A largely helical surface that mixes charged side chains with exposed hydrophobic ones poses a double chemical problem: a binder must cover the nonpolar patches while compensating any polar group that it strips of water. Here that surface belonged to a DUF1652 domain-containing protein from an unclassified Pseudomonas, and the binder was an antibody Fv. All structures and binding effects below were computed, not measured.

Target sequence: MFSLSYIRRTLEKSFAPLACECTVGADARLTVRIFDRDTGRVDLVVTGITIEKLRSAEAVAKMVDELRYEIDGNTLRAAQVAE

Starting Fv: VH: EVQLVESGGDLVKPGGSLKLSCAASRFTFSEYSMSWVRQTPDKRLEWVATILALFGTTYYPDSVKGRFTISRDNAKNTLYLQMSSLRSEDTAMYYCARQDGQALMYWGQGTSVTVSS VL: DVVMTQTPLSLPVSLGDQASISCRSSQSLVNSQGNNLLHWYLQKPGQSPKVLMYKASNRYSGVSDRFSGSGSGTDFTLKISRVEAEDLGVYFCSQNLGGSHTFGAGTKLELK

Predicted structure:
Amino acid sequence: MFSLSYIRRTLEKSFAPLACECTVGADARLTVRIFDRDTGRVDLVVTGITIEKLRSAEAVAKMVDELRYEIDGNTLRAAQVAE
Amino acid sequence: EVQLVESGGDLVKPGGSLKLSCAASRFTFSEYSMSWVRQTPDKRLEWVATILALFGTTYYPDSVKGRFTISRDNAKNTLYLQMSSLRSEDTAMYYCARQDGQALMYWGQGTSVTVSS
Amino acid sequence: DVVMTQTPLSLPVSLGDQASISCRSSQSLVNSQGNNLLHWYLQKPGQSPKVLMYKASNRYSGVSDRFSGSGSGTDFTLKISRVEAEDLGVYFCSQNLGGSHTFGAGTKLELK
Repeated sequence: MFSLSYIRRTLEKSFAPLACECTVGADARLTVRIFDRDTGRVDLVVTGITIEKLRSAEAVAKMVDELRYEIDGNTLRAAQVAE
Repeated sequence: EVQLVESGGDLVKPGGSLKLSCAASRFTFSEYSMSWVRQTPDKRLEWVATILALFGTTYYPDSVKGRFTISRDNAKNTLYLQMSSLRSEDTAMYYCARQDGQALMYWGQGTSVTVSS
Repeated sequence: DVVMTQTPLSLPVSLGDQASISCRSSQSLVNSQGNNLLHWYLQKPGQSPKVLMYKASNRYSGVSDRFSGSGSGTDFTLKISRVEAEDLGVYFCSQNLGGSHTFGAGTKLELK
């Protein structure tokens, strides 16, 4: 089952207070942008997500887990540079 | 319960290549990110590769980057580690592990790789 | 890389003793959800490592309540309230803030 609205709501809930922008291009590929609304700092951009892979609530939850894994890794690398 | 069985460990010469396999069963393999971790003779644990389930993103430490390639075949429920340009410091017991998003929750029994002249 | 420092490296005990193992990271292990991504593994003699604790304080299924984990940020502790023979082995802490894992050097829990 596919619902772009469900995906958008889930991402927004999952990454609050970070802003989440979810767009679908003409090729039916999803782009997710996760960013700090106050500063504009972009924490993650993932493009080219095949919507057919997001057929269930479980699939969307696993996408959230992988997005978080990548964001957490970016935060760690940023902290290492600032030292 | 989750089962992971590694194979393909061998004695190889420096500069050689080896491909390890990890047969997964009793869970939906394609839904889980997977990692390889090695234990060196001094008993230290060193992570060597991760592949994410959905995005297929791969991660490696600098010590193996460019020499090791993690891959998976979801149709065969099998994880792979292709190793090339092997060095004596790659000698270790190699474990595959299922990553549950936070931790390496399940580990196999390991396969032994020895790199020696 | 995040450096994980365990102390002590060897911990001789008598059965029934309390035991305490320390793990310190070179950087905060708090993730974007506020979880401490610090995990504990036990490797018994002749076996592969097995998860003991995840996210600092959560016991994996079937792990005795004699084990407790605590700490936040960079300083973490694993405690065993009454050491039993099956607890002997090497304890590793690790971090997995996305894109990598690093492990402490291990603490060997052994009989005096």

The prefixes H: and L: mark the antibody's heavy and light chains, each numbered sequentially; unprefixed residues belong to the target. Initially, CDR-H2 lay against Val46, Ile49, Met63 and Leu67 and made backbone hydrogen bonds to Glu66, while the light chain engaged Arg68, Tyr69 and Asp72. Each design was built on, and compared with, the best so far, called the incumbent.

## Design 1: H:Leu54

H:p.Leu54Glu was expected to reduce affinity sharply. The leucine had rested against Lys53 and Met63, its backbone hydrogen-bonded to Glu66. The mutant could not be placed reliably, but a carboxylate would plausibly be unwelcome beside both a nonpolar methionine and another acid.

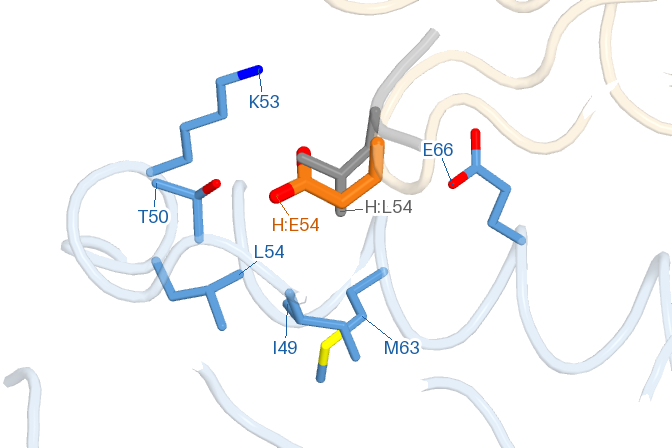
H:p.Leu54Glu is shown with the old side chain in gray, the new in orange, and target residues including Lys53, Met63 and Glu66 in blue. Each close-up shows one of several predicted models, with close polar atoms joined by dashes; the description keeps to bonds found in a majority of the models.

## Design 2: H:Ala53 and L:Gly98

Together, H:p.Ala53Leu and L:p.Gly98Leu were expected to reduce affinity greatly. The alanine backbone had bonded to Glu66, and the glycine had grazed Tyr69, Asp72, Gly73 and Arg77. No dependable binding geometry emerged. Crowding was a possible cause, though neither leucine could be singled out.

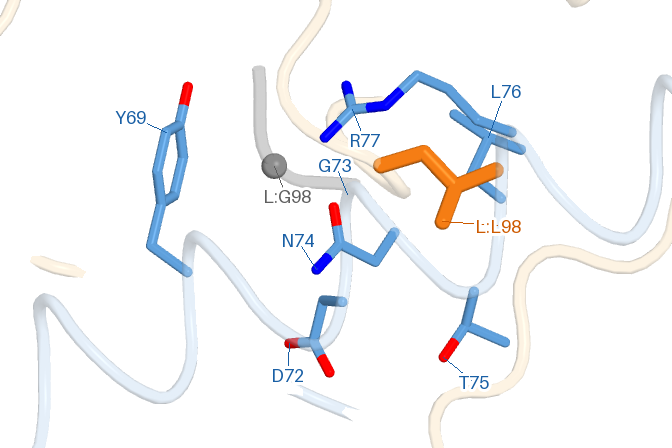
L:p.Gly98Leu is overlaid on the earlier design's pose, near Tyr69, Asp72, Gly73 and Arg77.

## Design 3: H:Leu52

Reduced affinity was expected from H:p.Leu52Gly. The leucine had leaned on Tyr69 and Glu70, whereas the mutant's placement was uncertain. Glycine removes the side chain and frees the backbone, so lost packing and a looser CDR-H2 may both have contributed.

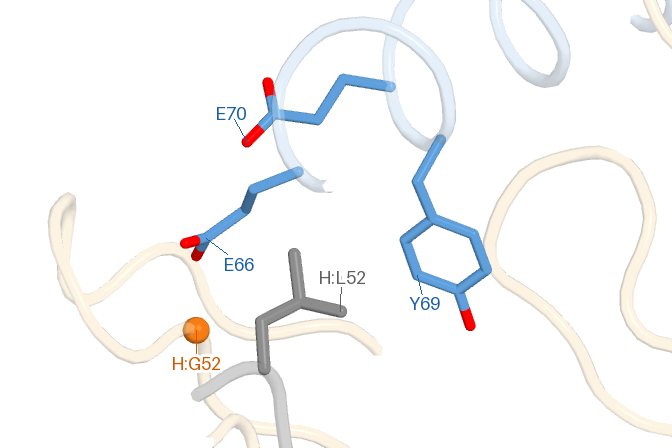
H:p.Leu52Gly appears with Glu66, Tyr69 and Glu70.

## Design 4: L:Gly98 and L:Gly99

Combining L:p.Gly98Ala with L:p.Gly99Arg left expected affinity about the same, and the incumbent stayed. The alanine merely brushed Leu76. The arginine retained the backbone bond to Tyr69, packed against Tyr69 and Gly73, formed a salt bridge with Glu70, and hydrogen-bonded to Asn74 and the Glu70 backbone. It also approached Arg77, so repulsion and the cost of shedding water may have cancelled those gains.

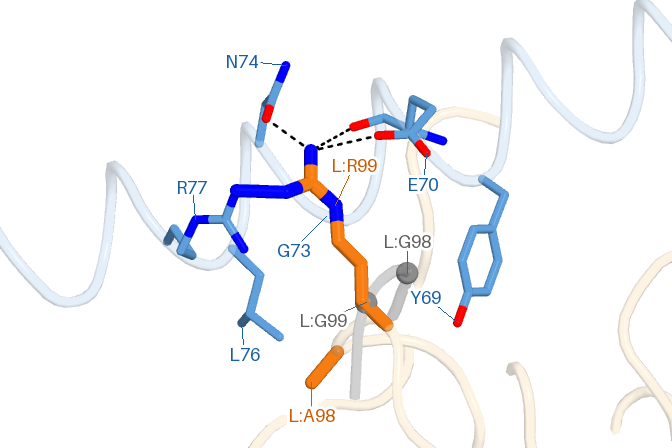
L:p.Gly98Ala and L:p.Gly99Arg are drawn with Tyr69, Glu70, Asn74 and Arg77.

## Design 5: L:Gln33 and L:Leu97

The pair L:p.Gln33Asn and L:p.Leu97Arg was expected to enhance affinity, and both were carried forward. In CDR-L1, the shorter amide still lay against Arg68. In CDR-L3, leucine's packing against Asp72 and Leu76 gave way to a glancing contact with Leu76. These contacts did not explain the gain. Positive charge near Asp72 might have helped, but neither mutation was tested alone.

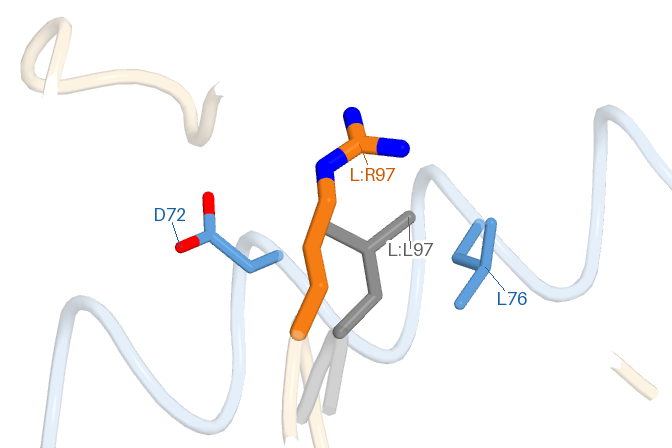
L:p.Leu97Arg is shown beside Asp72 and Leu76.

## Design 6: H:Tyr32 and H:Thr57

With H:p.Tyr32Arg and H:p.Thr57Pro, the expectation was reduced affinity. Where tyrosine had skimmed Lys62, arginine formed a salt bridge with Glu58 but also pressed against the like-charged lysine. Proline lost threonine's hydrogen bond and packing with Glu70. Either cost might have outweighed gains elsewhere, which included a bond from L:Arg97 to the Asp72 backbone.

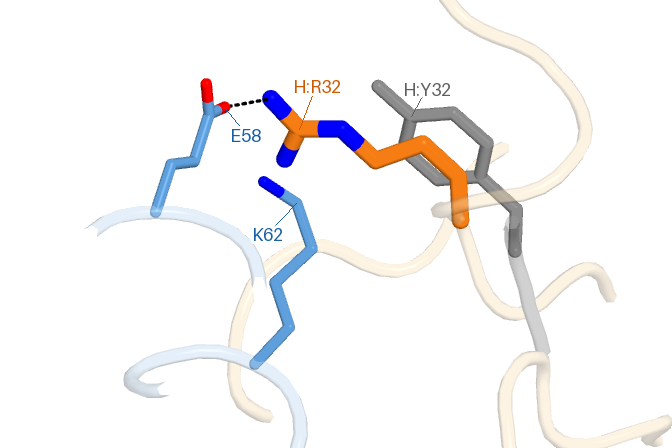
H:p.Tyr32Arg appears with Glu58 and Lys62.

## Design 7: H:Glu31

H:p.Glu31Leu was expected to enhance affinity and became part of the incumbent. This CDR-H1 glutamate had scarcely reached Lys62, whereas leucine settled against Glu58 and Ala59. Neighbouring H:Tyr32 gained a hydrogen bond to Glu58 and packing with Lys62, and H:Leu54 gained packing with Glu66. Replacing an acid near Glu58 with a nonpolar group probably let the loop sit closer.

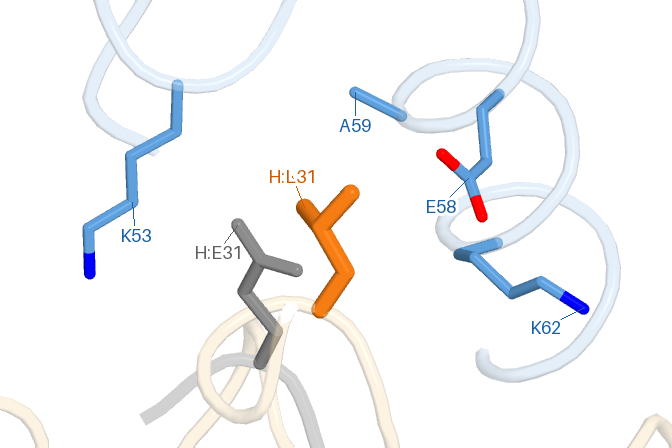
H:p.Glu31Leu is drawn with Lys53, Glu58, Ala59 and Lys62.

## Design 8: L:Ser100

For L:p.Ser100Ile, a reduction in affinity was expected. Serine had lightly touched Tyr69, and isoleucine found no stable partner on the target. H:Leu52 lost its packing with Glu70, and L:Arg97 lost the bond to the Asp72 backbone that it made in the incumbent. The branched side chain may therefore have disturbed the interface indirectly.

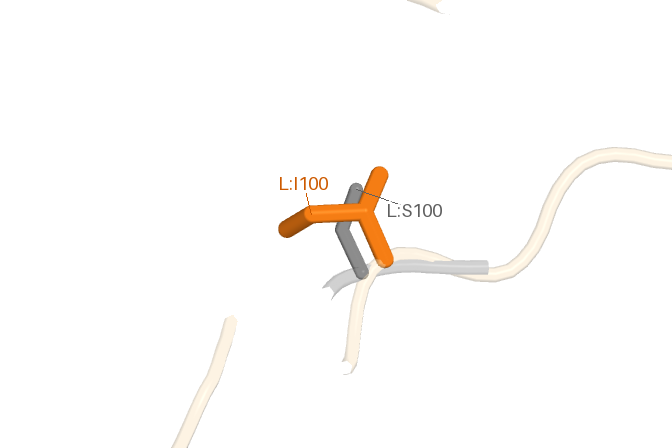
L:p.Ser100Ile is shown with no target residue near enough to draw.

## Design 9: H:Leu31

H:p.Leu31Tyr was expected to reduce affinity. The ring kept leucine's contact with Glu58 but not with Ala59. The bonds from H:Tyr32 to Glu58 and L:Arg97 to Asp72 disappeared, as did H:Leu54's packing with Glu66. Tyrosine was perhaps too large to preserve the fit.

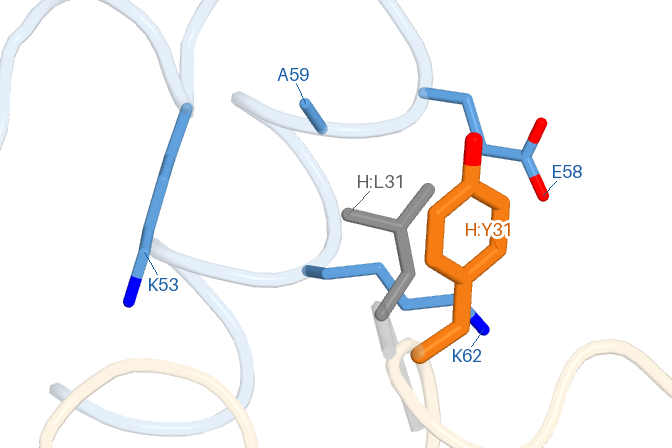
H:p.Leu31Tyr appears alongside Glu58, Ala59 and Lys62.

## Design 10: L:Gln27

Expected affinity was essentially unchanged by L:p.Gln27Tyr, which was not retained. Glutamine had only grazed Leu76 and Gln80 in the incumbent, while tyrosine lay against Leu76 and Ala79. Extra packing at this edge of the site apparently offered little.

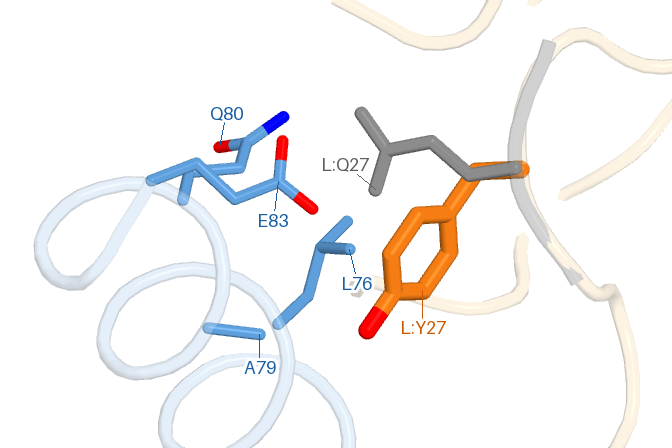
L:p.Gln27Tyr is drawn with Leu76, Ala79, Gln80 and Glu83.

## Design 11: H:Leu31

H:p.Leu31Val was expected to be roughly neutral for affinity, so leucine stayed. Valine kept the contact with Ala59 and gave up Glu58, against which H:Tyr32 now packed. Set beside glutamate and tyrosine, this suggested a preference for an aliphatic group able to reach Ala59.

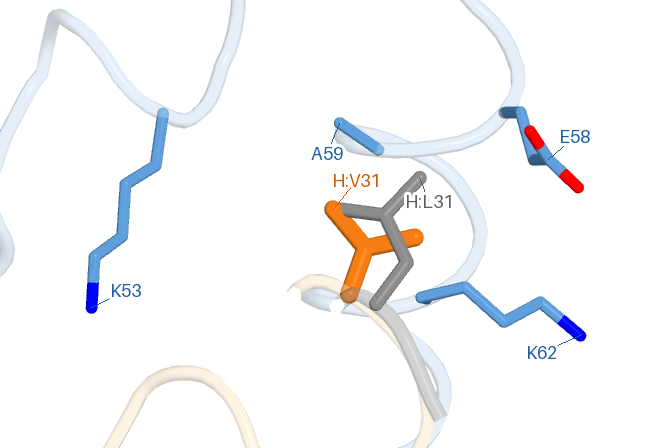
H:p.Leu31Val is shown near Glu58, Ala59 and Lys62.

## Design 12: L:Arg97

Little change in affinity was expected from L:p.Arg97Lys, and arginine was kept. It had bonded to the Asp72 backbone and rested on Leu76, whereas lysine only brushed Asp72. Those particular contacts thus seemed dispensable, at least while the positive charge remained.

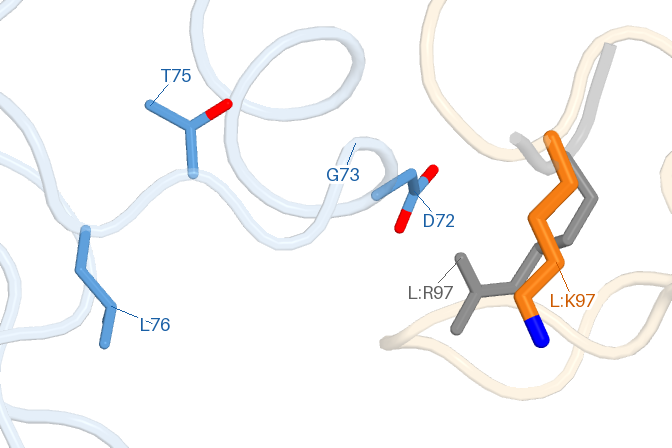
L:p.Arg97Lys appears with Asp72, Gly73, Thr75 and Leu76.

## Design 13: H:Tyr59

H:p.Tyr59Pro left expected affinity much as it was and was not adopted. Tyrosine had packed against Tyr69 and hydrogen-bonded to Glu70; proline hardly reached Tyr69, and other CDR-H2 residues lost some packing. New contacts may have compensated, since H:Tyr32 packed against Glu58 and the H:Gly101 backbone bonded to Asp65.

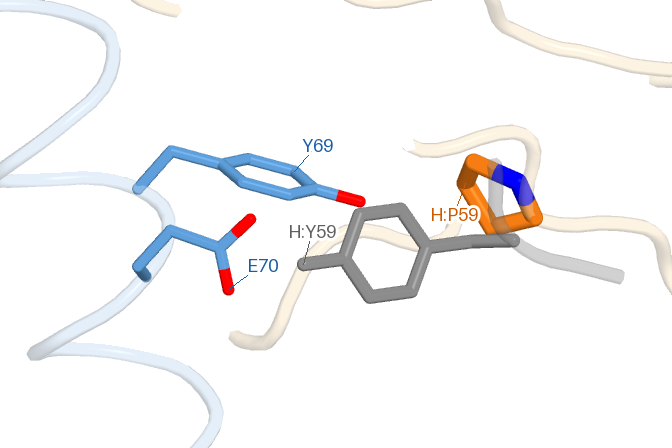
H:p.Tyr59Pro is drawn beside Tyr69 and Glu70.

## Design 14: L:Gly98

L:p.Gly98Arg was expected neither to enhance nor to reduce affinity appreciably, and the incumbent stood. Glycine's faint contacts with Gly73, Leu76 and Arg77 became similarly faint ones with Asp72 and Gly73, while L:Arg97 lost its packing with Leu76. A long, flexible side chain evidently fitted here without finding a firm partner.

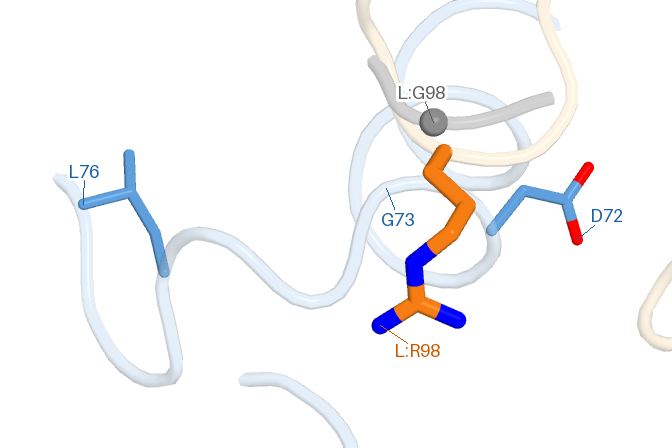
L:p.Gly98Arg is shown with Asp72, Gly73 and Leu76.

## Design 15: H:Tyr32 and H:Leu54

Pairing H:p.Tyr32Arg with H:p.Leu54Lys was expected to reduce affinity severely. Tyrosine had engaged Glu58 and Lys62, and leucine had covered Lys53, Met63 and Glu66. The new complex could not be modelled with confidence. Positive charges near the target's lysines were a plausible liability, but the mutations' separate effects remained unresolved.

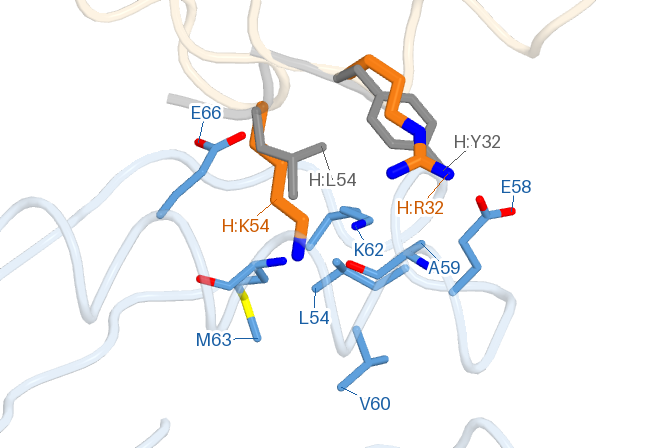
H:p.Tyr32Arg and H:p.Leu54Lys are overlaid on the earlier design's pose, with Glu58, Lys62, Met63 and Glu66.

## Design 16: H:Thr57

Enhanced affinity was expected from H:p.Thr57Tyr, which was retained. Threonine made only marginal contact with Glu70 in the incumbent, whereas tyrosine packed against it. The ring probably supplied the reach and breadth to cover the glutamate, whose methylene groups offer nonpolar surface despite the charged tip.

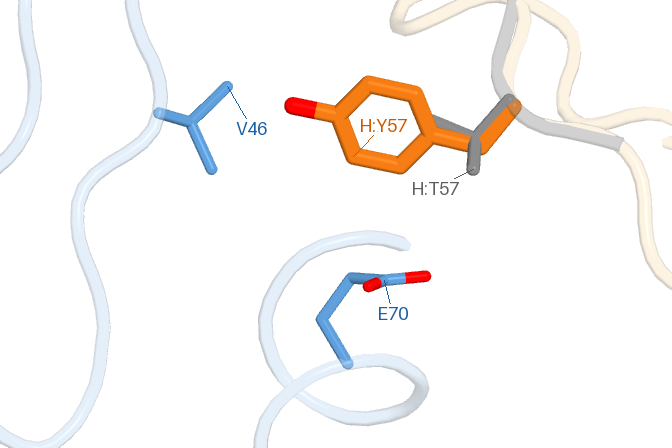
H:p.Thr57Tyr appears with Val46 and Glu70.

## What the target favored

Design 16 was the best overall, with a confidently modelled interface and expected affinity greatly enhanced over the start. It carried H:p.Glu31Leu, H:p.Thr57Tyr, L:p.Gln33Asn and L:p.Leu97Arg.

Final Fv: VH: EVQLVESGGDLVKPGGSLKLSCAASRFTFSLYSMSWVRQTPDKRLEWVATILALFGYTYYPDSVKGRFTISRDNAKNTLYLQMSSLRSEDTAMYYCARQDGQALMYWGQGTSVTVSS VL: DVVMTQTPLSLPVSLGDQASISCRSSQSLVNSNGNNLLHWYLQKPGQSPKVLMYKASNRYSGVSDRFSGSGSGTDFTLKISRVEAEDLGVYFCSQNRGGSHTFGAGTKLELK

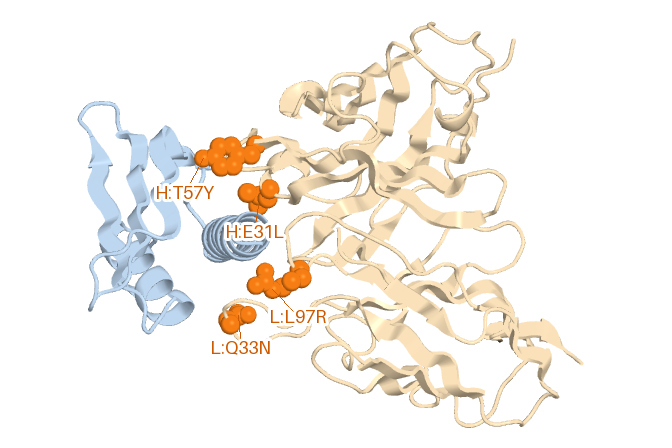
The whole final complex is shown with the target in pale blue, the binder in pale orange, and side chains that differ from the start as orange spheres.

The predictions favored a hydrophobic CDR-H2 whose backbone bonded to Glu66. H:Leu52 covered Tyr69 and Glu70, H:Leu54 met Lys53 and Met63, and the aromatic H:Tyr57 lay against Glu70. H:Phe55, never varied, occupied the patch formed by Val46, Ile49, Met63 and Leu67. In CDR-H1, they favored leucine or valine at H:31 against Ala59, beside a tyrosine at H:32 that engaged Glu58 and Lys62.

The light chain supplied mostly polar contacts. L:Asn31 and L:Ser32, both untested, hydrogen-bonded to Asp72, as did the heavy chain's H:Gln102, and the L:Gly99 backbone bonded to Tyr69. Asparagine at L:33 was favored in combination with arginine at L:97, where lysine served about equally well.

The predictions disfavored charge at H:54, most directly glutamate, along with glycine at H:52, glutamate or tyrosine at H:31, and isoleucine at L:100. Arginine at H:32, proline at H:57 and leucines at H:53 and L:98 were suspect only as members of pairs. Overall, they favored well-fitted nonpolar and aromatic packing, even against charged residues, while an added salt bridge was no guarantee of improvement.